Client: Which surface of the target does this nanobody cover?

Consultant: A mostly helical, largely acidic face of the DUF4398 domain-containing protein from Halorientalis persicus. Every structure and binding outcome here is computed rather than measured.

Client: These are the sequences, each numbered sequentially rather than by an antibody scheme.

Target: MVGVAGCSGDVSQEDDIQDSDGDGVIDSEDYAPSDPEVQKKSDVQSGGGSSSQEVNTPTEADTPTEVDTPTEKPNNTQLAEQAAAAYEKGLNDSNSADETGDRAVNFFESDDYIAAAEQYEEAADVAMNAKNHFSSAADFADETSNKQGAVNLAEEASRRSELASQIASESAKWSRDAKKYGENSDEVDEHRQRVEDLQTRAENYDIGTLNEFKIALGIT

Starting nanobody: QVQLVESGGGLVQAGGTLKLSCAASGSTRPFISMAWYRQAPGKQRELVASITLYGSTKYADSVKGRFTISKDNAENTLYLRMNSLKPEDTAVYYCKAAQYLFGVLRDYWGQGTQVTVSS

Predicted structure:
Amino acid sequence: MVGVAGCSGDVSQEDDIQDSDGDGVIDSEDYAPSDPEVQKKSDVQSGGGSSSQEVNTPTEADTPTEVDTPTEKPNNTQLAEQAAAAYEKGLNDSNSADETGDRAVNFFESDDYIAAAEQYEEAADVAMNAKNHFSSAADFADETSNKQGAVNLAEEASRRSELASQIASESAKWSRDAKKYGENSDEVDEHRQRVEDLQTRAENYDIGTLNEFKIALGIT
Amino acid sequence: QVQLVESGGGLVQAGGTLKLSCAASGSTRPFISMAWYRQAPGKQRELVASITLYGSTKYADSVKGRFTISKDNAENTLYLRMNSLKPEDTAVYYCKAAQYLFGVLRDYWGQGTQVTVSS
């Protein structure tokens, strides 16, 4: 990653000194802290499939011979499985956002600032989807009996993903302002500082693996 | 776990040539940006050359025309061909790669390989 400093921005753009900070990559990019970028609302469950839609109609459980008192409320096993599925979707989106961010860096290092910004905007949207999936995982986990550890893991991942979205949004603004005002402009410097702050905050939260989350849920 | 392993250093006479290699492993996706840095005794670490996944390169002024950075994406290996070596090129050479991890851009460094250029 060239000249775009993930750190303090002492990088001379013409010299393309790779900052040893975040490695000379652009991680201090545009970010709009106030943007509710994506709609949100956890679709994580709804992405599950059409059959769940239909189910609301035929709640009349079939009448097997067994005693069967179907209820619409998911039991603890179903909730844990929904939590794990939501967490997995969050991980998939988080990884996809990272891949998109890497492409944004490549465009920025090639002086294609508009393509970089477009990739960062996409990364921000995908990271927000990850945040929403992790939040849904926390909600499903919270409805199971006494799985506060799983709730905490998913909430931490949700926080990290929200900050990832904010970092990407600011990185996009950084990229557009680099095109408009130049990489050494005061406008770019402000974005760099915001990204540095956001990254420091993001390091307080981690995203655990799916296996760690399943262990915390008591399934595996 | 990402790992970068350098090789190819050694002792060479001034005017000579060396080729450094850096093998990257432990990532599920290729590194888009990789670079060589060096640190001479008593000096700060400095960028020598960098390259992106698509082949865009940059060089420090002190090595332009003498060093060539290249990358084999299939082998996930970074190279530095160093020609016309000078005693001033004596340093530990480090491979660096960068990649986003959960929204934060991370640096990964190798342990370094020594290059010594004798007069």
């Amino acid at each position: 990653m060239v000249g775009v400093a993930g750190c303090s921005g002492d990088v001379s753009q013409e010299d393309d000194i790779q900052d040893s900070d975040g490695d000379g990559v652009i991680d201090s990019e545009d970010y709009a802290p106030s943007d509710p970028e994506v709609q949100k609302k956890s679709d994580v469950q709804s992405g599950g499939g059409s059959s769940s839609q239909e189910v609301n109609t035929p709640t009349e459980a079939d009448t097997p011979t067994e005693v069967d008192t179907p209820t619409e409320k998911p039991n603890n096993t179903q909730l844990a499985e929904q939590a794990a599925a939501a967490y997995e979707k969050g991980l998939n989106d988080s990884n996809s956002a990272d891949e998109t961010g890497d492409r944004a860096v490549n465009f920025f290092e090639s002086d294609d600032y508009i393509a970089a910004a477009e990739q960062y905007e996409e990364a921000a949207d995908v990271a927000m989807n990850a945040k929403n999936h992790f939040s849904s995982a926390a909600d499903f986990a919270d409805e199971t009996s006494n799985k506060q550890g799983a709730v905490n893991l998913a909430e931490e991942a949700s926080r990290r993903s929200e900050l990832a979205s904010q970092i990407a949004s600011e990185s996009a603004k950084w990229s557009r302002d680099a095109k408009k005002y130049g990489e050494n402009s005061d406008e770019v410097d402000e974005h760099r500082q915001r990204v540095e702050d956001l990254q420091t905050r993001a390091e307080n939260y981690d995203i655990g693996t799916l296996n760690e989350f399943k262990i915390a849920l008591g399934i595996t | 776990q990402v790992q970068l392993v350098e090789s190819g250093g050694g002792l060479v006479q001034a005017g000579g040539t060396l080729k450094l290699s850096c093998a990257a492993s432990g990532s599920t996706r290729p590194f888009i940006s990789m670079a060589w840095y060096r640190q001479a005794p008593g000096k700060q670490r400095e960028l020598v050359a960098s390259i992106t996944l698509y082949g865009s390169t940059k060089y420090a002024d002190s090595v332009k025309g003498r060093f060539t950075i290249s990358k084999d994406n299939a082998e996930n290996t970074l190279y530095l061909r160093m020609n016309s070596l000078k005693p001033e090129d004596t340093a530990v050479y480090y491979c660096k790669a960068a990649q986003y991890l959960f929204g934060v851009l991370r640096d990964y460094w190798g342990q370094g390989t020594q290059v010594t250029v004798s007069s």

Each variant alters the template, our best binder so far. Take Arg29His/Tyr54Leu/Gly103Tyr. Arg29 forms a salt bridge with target Asp102, Tyr54 rests on target Asn106, and Gly103's backbone hydrogen-bonds to target Asp98. Is the variant likely to be stickier?

Consultant: No, it is predicted to be far less sticky, with no reliable placement. Histidine may weaken the charge pairing, or tyrosine may crowd the space glycine leaves.

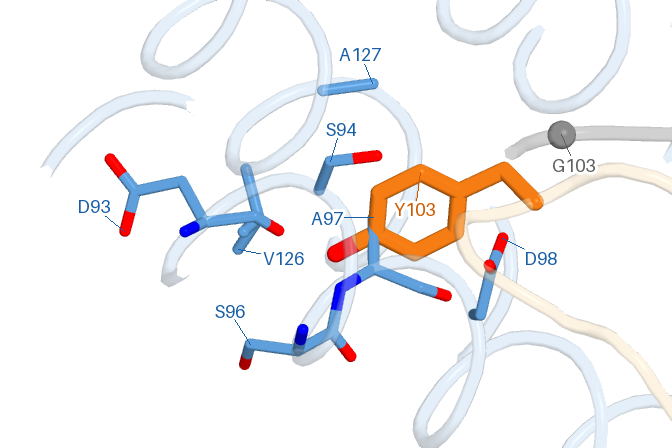
Gly103Tyr, overlaid on the template's pose near target Ser94 and Asp98, with the old side chain gray, the new orange and target residues blue. Throughout, dashed lines are the polar contacts of just the one model drawn; the text counts only contacts that most of the models share.

Client: In Phe102His/Asp107Glu, Phe102 lies against target Arg160 and Ile207, its backbone bonding to Asp98 and Arg160. Asp107 grazes target Asp21. Does it gain binding?

Consultant: No, predicted binding is about neutral. The pose shifts, His102 keeps those contacts and adds a hydrogen bond to target Ser94, and Glu107 has no lasting partner. A polar ring seems tolerated at 102, but the template stays.

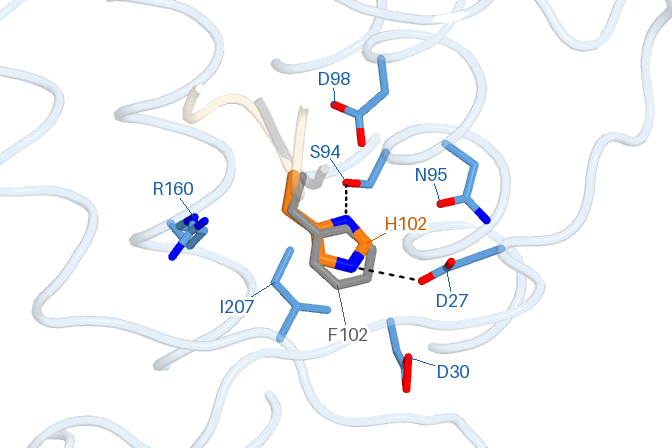
Phe102His with target Ser94, Asp98, Arg160 and Ile207.

Client: Ser50Thr/Lys58Asn changes residues that only brush target Val2 and Glu109, respectively. Better, worse or tie?

Consultant: Far worse in the prediction, with no dependable pose. Such light contacts don't explain the drop.

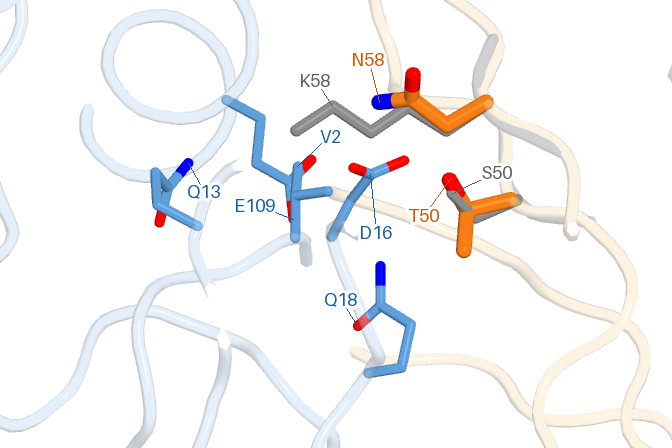
Ser50Thr/Lys58Asn, overlaid on the template's pose near target Val2 and Glu109.

Client: Next is Ser50Gly/Gln99Leu/Tyr100Leu. Ser50 brushes target Val2 and Gln99 has no regular partner. Tyr100 covers target Asp98, Gly101, Asp102 and Val105 and hydrogen-bonds to Tyr120. Does it attach better?

Consultant: No, it is expected to attach far less well. In a different pose, Leu100 keeps only target Asp102, while Gly50 and Leu99 make no stable contact. Leucine may cover the helix less well than a flat ring.

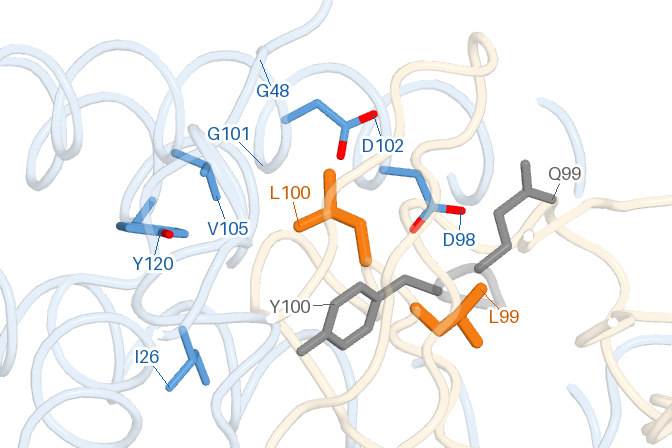
Gln99Leu/Tyr100Leu with target Asp98, Gly101, Asp102, Val105 and Tyr120.

Client: With Ile32Trp/Tyr59Ser, Ile32 sits against target Asp102 and Tyr59 has no lasting contact. Tighter or looser?

Consultant: Much looser, as modelled, and its placement is uncertain. Tryptophan might be too bulky, though losing Tyr59 could also unsettle the nanobody.

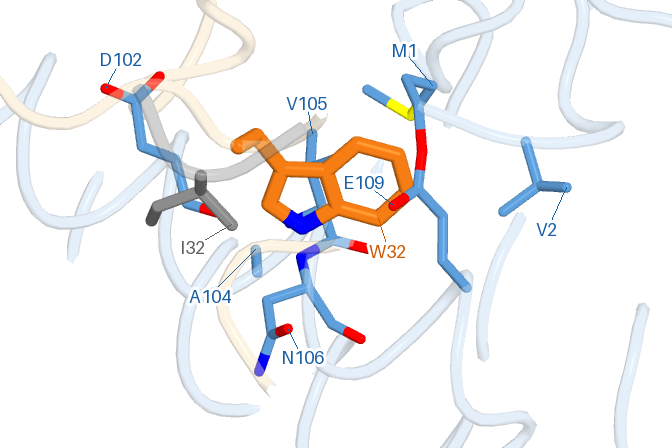
Ile32Trp, overlaid on the template's pose near target Asp102, Val105 and Asn106.

Client: For Ala98Tyr/Val104Tyr, Ala98 has no regular partner and Val104 leans on target Gln199. Likely stickier?

Consultant: No, far less sticky by prediction, without a trustworthy pose. Two added rings could distort the binder's CDR3 loop.

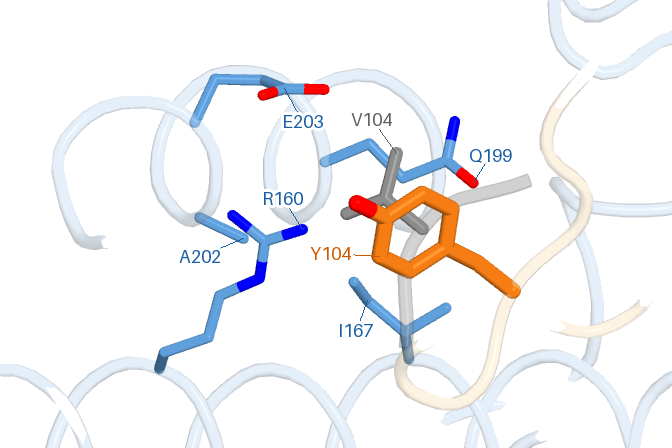
Val104Tyr, overlaid on the template's pose near target Arg160, Ile167 and Gln199.

Client: In Ser50Tyr/Lys96Asn/Leu101Ala, Ser50 grazes target Val2, Lys96 has no stable contact, and Leu101's backbone bonds to target Arg160. A gain of binding?

Consultant: No, a computed loss. Tyr50 presses on target Val2, Asn96 remains unengaged, and Ala101 keeps the backbone bond. The pose shifts, and binder Thr52 loses target Asn106 and Glu109, which may account for the decline.

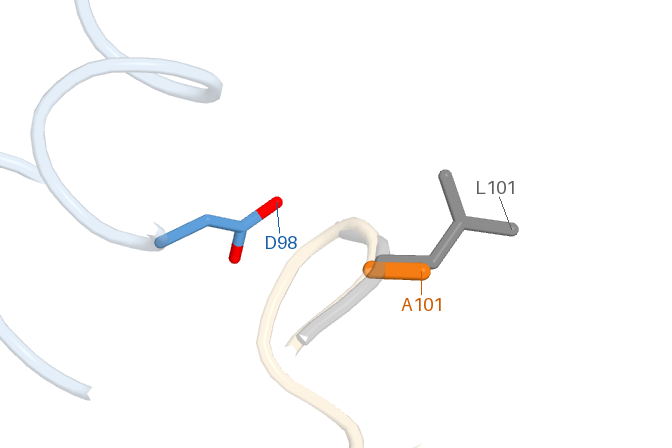
Leu101Ala beside target Asp98.

Client: How would you tag Ile32Thr/Tyr100Phe/Leu101Asn? Ile32 touches target Asp102, Tyr100 covers the helix and bonds to target Tyr120, and Leu101's backbone holds target Arg160.

Consultant: Predicted far worse, with no convincing placement. Phenylalanine lacks tyrosine's hydroxyl and two greasy residues turn polar, but these effects can't be separated.

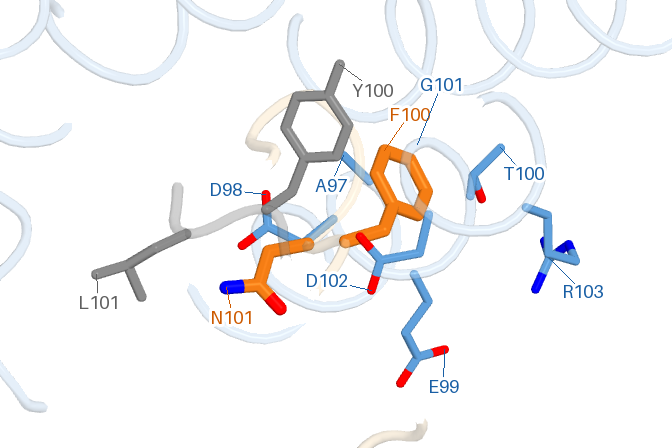
Tyr100Phe/Leu101Asn, overlaid on the template's pose near target Asp98, Gly101 and Asp102.

Client: Phe102Leu/Val104Tyr replaces the ring against target Arg160 and Ile207 and the valine on target Gln199. Does it attach better?

Consultant: No, modelled attachment is far poorer and the pose unreliable. Both variants with Val104Tyr fare badly, suggesting limited room there, though losing the ring at 102 may contribute.

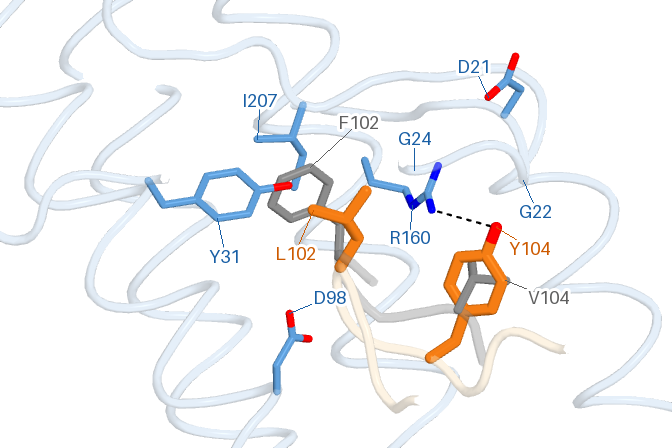
Phe102Leu/Val104Tyr with target Asp98, Arg160 and Ile207.

Client: In Thr52Gly/Tyr100Phe/Val104Phe, Thr52 hydrogen-bonds to target Asn106 and touches Glu109. Tyr100 bonds to target Tyr120, and Val104 meets target Gln199. Tighter or looser?

Consultant: Far looser in the prediction, with no settled pose. Glycine removes threonine's bonding side chain, and 104 again receives a ring. Either could be costly.

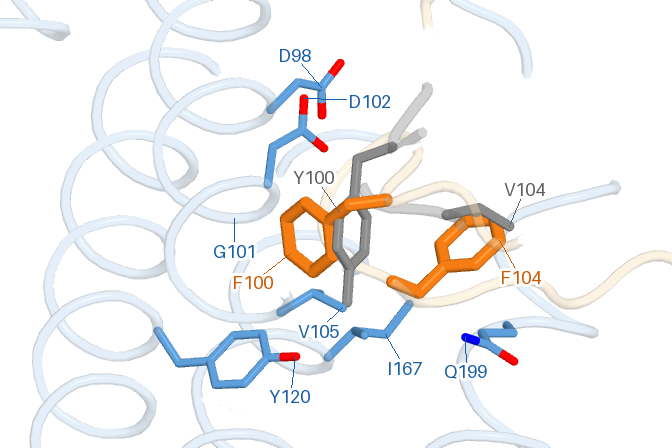
Tyr100Phe/Val104Phe with target Asp98, Val105, Tyr120 and Gln199.

Client: Consider Gln99Thr/Phe102Val/Asp107Arg. Gln99 has no regular partner, Phe102 lies against target Arg160 and Ile207, and Asp107 skims target Asp21. Likely stickier?

Consultant: No, it is expected to be far less sticky, and its position is doubtful. Valine, like leucine, may be a poor substitute for a flat ring beside target Arg160, though neither is tried alone.

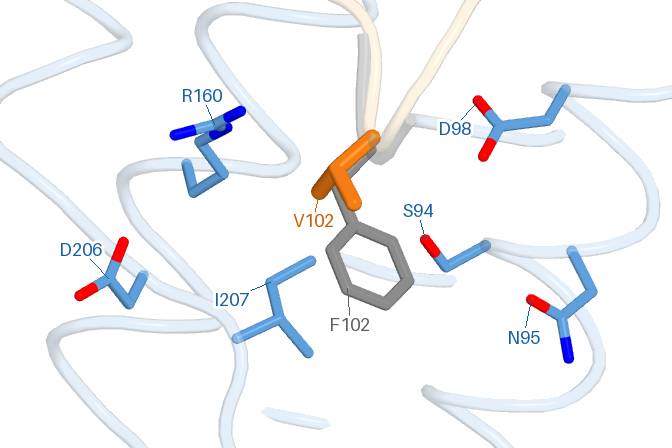
Phe102Val with target Ser94, Asp98, Arg160 and Ile207.

Client: With Arg29Ser/Lys58Arg, Arg29 pairs with target Asp102 and Lys58 brushes target Glu109. Does it gain binding?

Consultant: No, the computed loss is large, with no credible pose. Both variants replacing Arg29 suffer, so its positive charge may help on this acidic face.

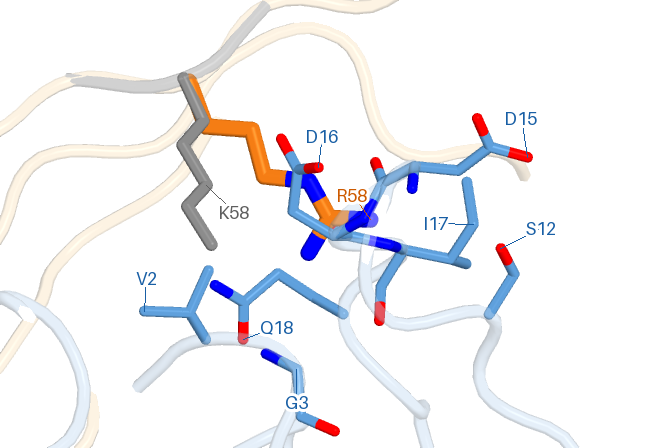
Lys58Arg, overlaid on the template's pose near target Asp15, Asp16 and Gln18.

Client: In Ser33Ile/Tyr100Phe/Phe102His, Ser33 touches target Met1, Tyr100 covers the helix and bonds to target Tyr120, and Phe102 meets target Arg160 and Ile207. Better, worse or tie?

Consultant: Far better by prediction, so it becomes the template. Ile33 now contacts target Cys7 and Val105. Phe100 keeps the helix contacts without the hydroxyl bond, and His102 adds a bond to target Ser94. The pose shifts and binder Arg29 loses its salt bridge, so neither lost interaction seems essential. Isoleucine against valine is a plausible hydrophobic gain, but no variant isolates it.

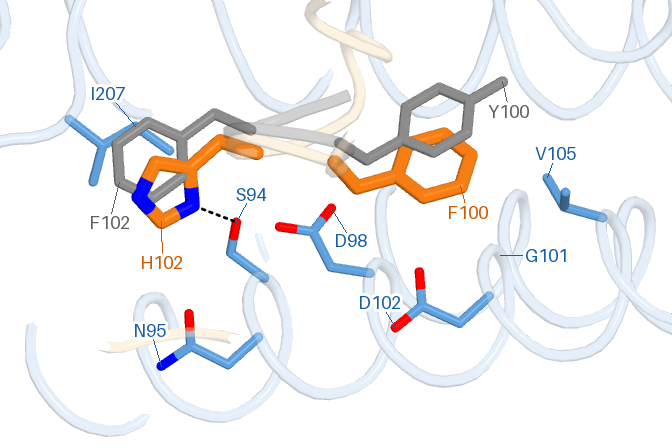
Tyr100Phe/Phe102His with target Ser94, Asp98, Val105 and Ile207.

Client: On that template comes Ile32Ala/Asp107Glu. Ile32 touches target Asp102 and Val105, while Asp107 grazes target Tyr31. Does it attach better?

Consultant: Yes, it is predicted to attach better and becomes the template. Ala32 keeps both contacts, and Glu107 has no lasting one. As the pose shifts, binder Arg29 regains its salt bridge and Leu53 meets target Arg103 and Asn106. Binder Ser56, Lys58 and Val104 lose contacts with target Asn106, Glu109 and Arg160, respectively. Alanine's smaller size may let the loops settle differently, though the substitutions aren't separated.

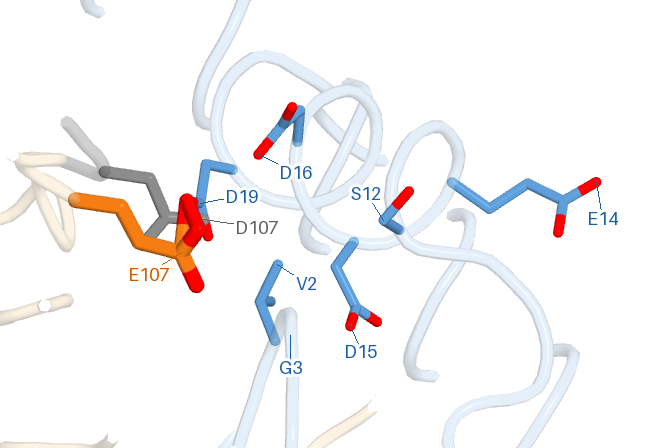
Asp107Glu with target Glu14, Asp15, Asp16 and Asp19.

Client: In Ala32Phe/Phe100Leu, Ala32 touches target Asp102 and Val105. Phe100 covers target Asp98, Gly101, Asp102, Val105 and Tyr120. Tighter or looser?

Consultant: Looser, as modelled. Phe32 adds target Val4, but Leu100 keeps only Asp98 and Gly101. The pose shifts: binder Arg29 pairs with target Asp98, while Leu53 and Tyr54 gain target Asp102 but lose contacts at Asn106. Leucine again seems to cover too little, and bulk at 32 may displace neighbouring loops.

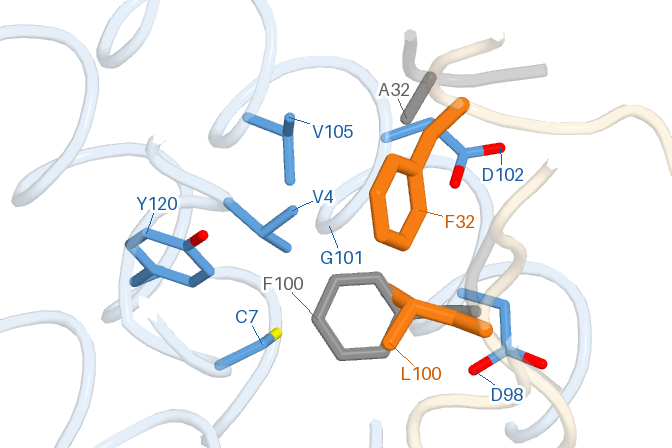
Ala32Phe/Phe100Leu with target Val4, Asp98, Gly101, Asp102 and Val105.

Client: Which design is best overall?

Consultant: The one carrying Ile32Ala/Ser33Ile/Tyr100Phe/Phe102His/Asp107Glu, predicted with a confident interface to bind far better than the start.

Final nanobody: QVQLVESGGGLVQAGGTLKLSCAASGSTRPFAIMAWYRQAPGKQRELVASITLYGSTKYADSVKGRFTISKDNAENTLYLRMNSLKPEDTAVYYCKAAQFLHGVLREYWGQGTQVTVSS

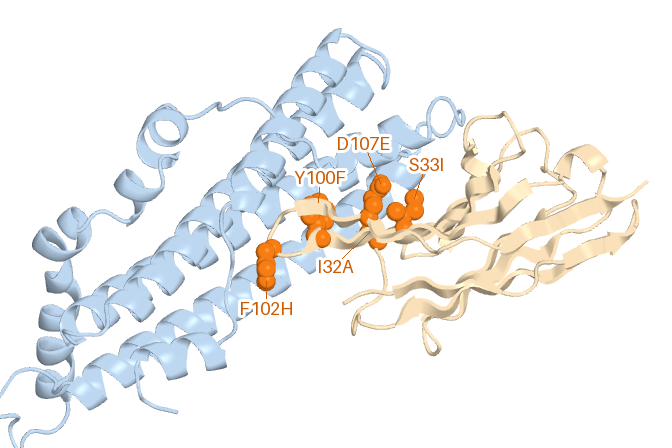
The final complex, with the target pale blue, the binder pale orange and side chains differing from the start as orange spheres.

Client: So what does this target want?

Consultant: The predictions favor an aromatic ring at binder position 100, covering the target helix from Asp98 to Val105, and histidine or phenylalanine at 102, against target Arg160 and Ile207. The binder's backbone at 101 to 103 supplies hydrogen bonds to target Asp98 and Arg160. Alanine at 32 and isoleucine at 33 suit the area around target Val105.

Around that core, the best design keeps Thr52, Leu53 and Tyr54 on target Asn106, with Arg29, Lys58 and Arg106 pairing with target Asp102, Asp111 and Glu203. The predictions argue against rings at binder positions 32, 103 and 104, leucine at 100, and leucine or valine at 102. Each lesson is tentative, because every variant combines substitutions.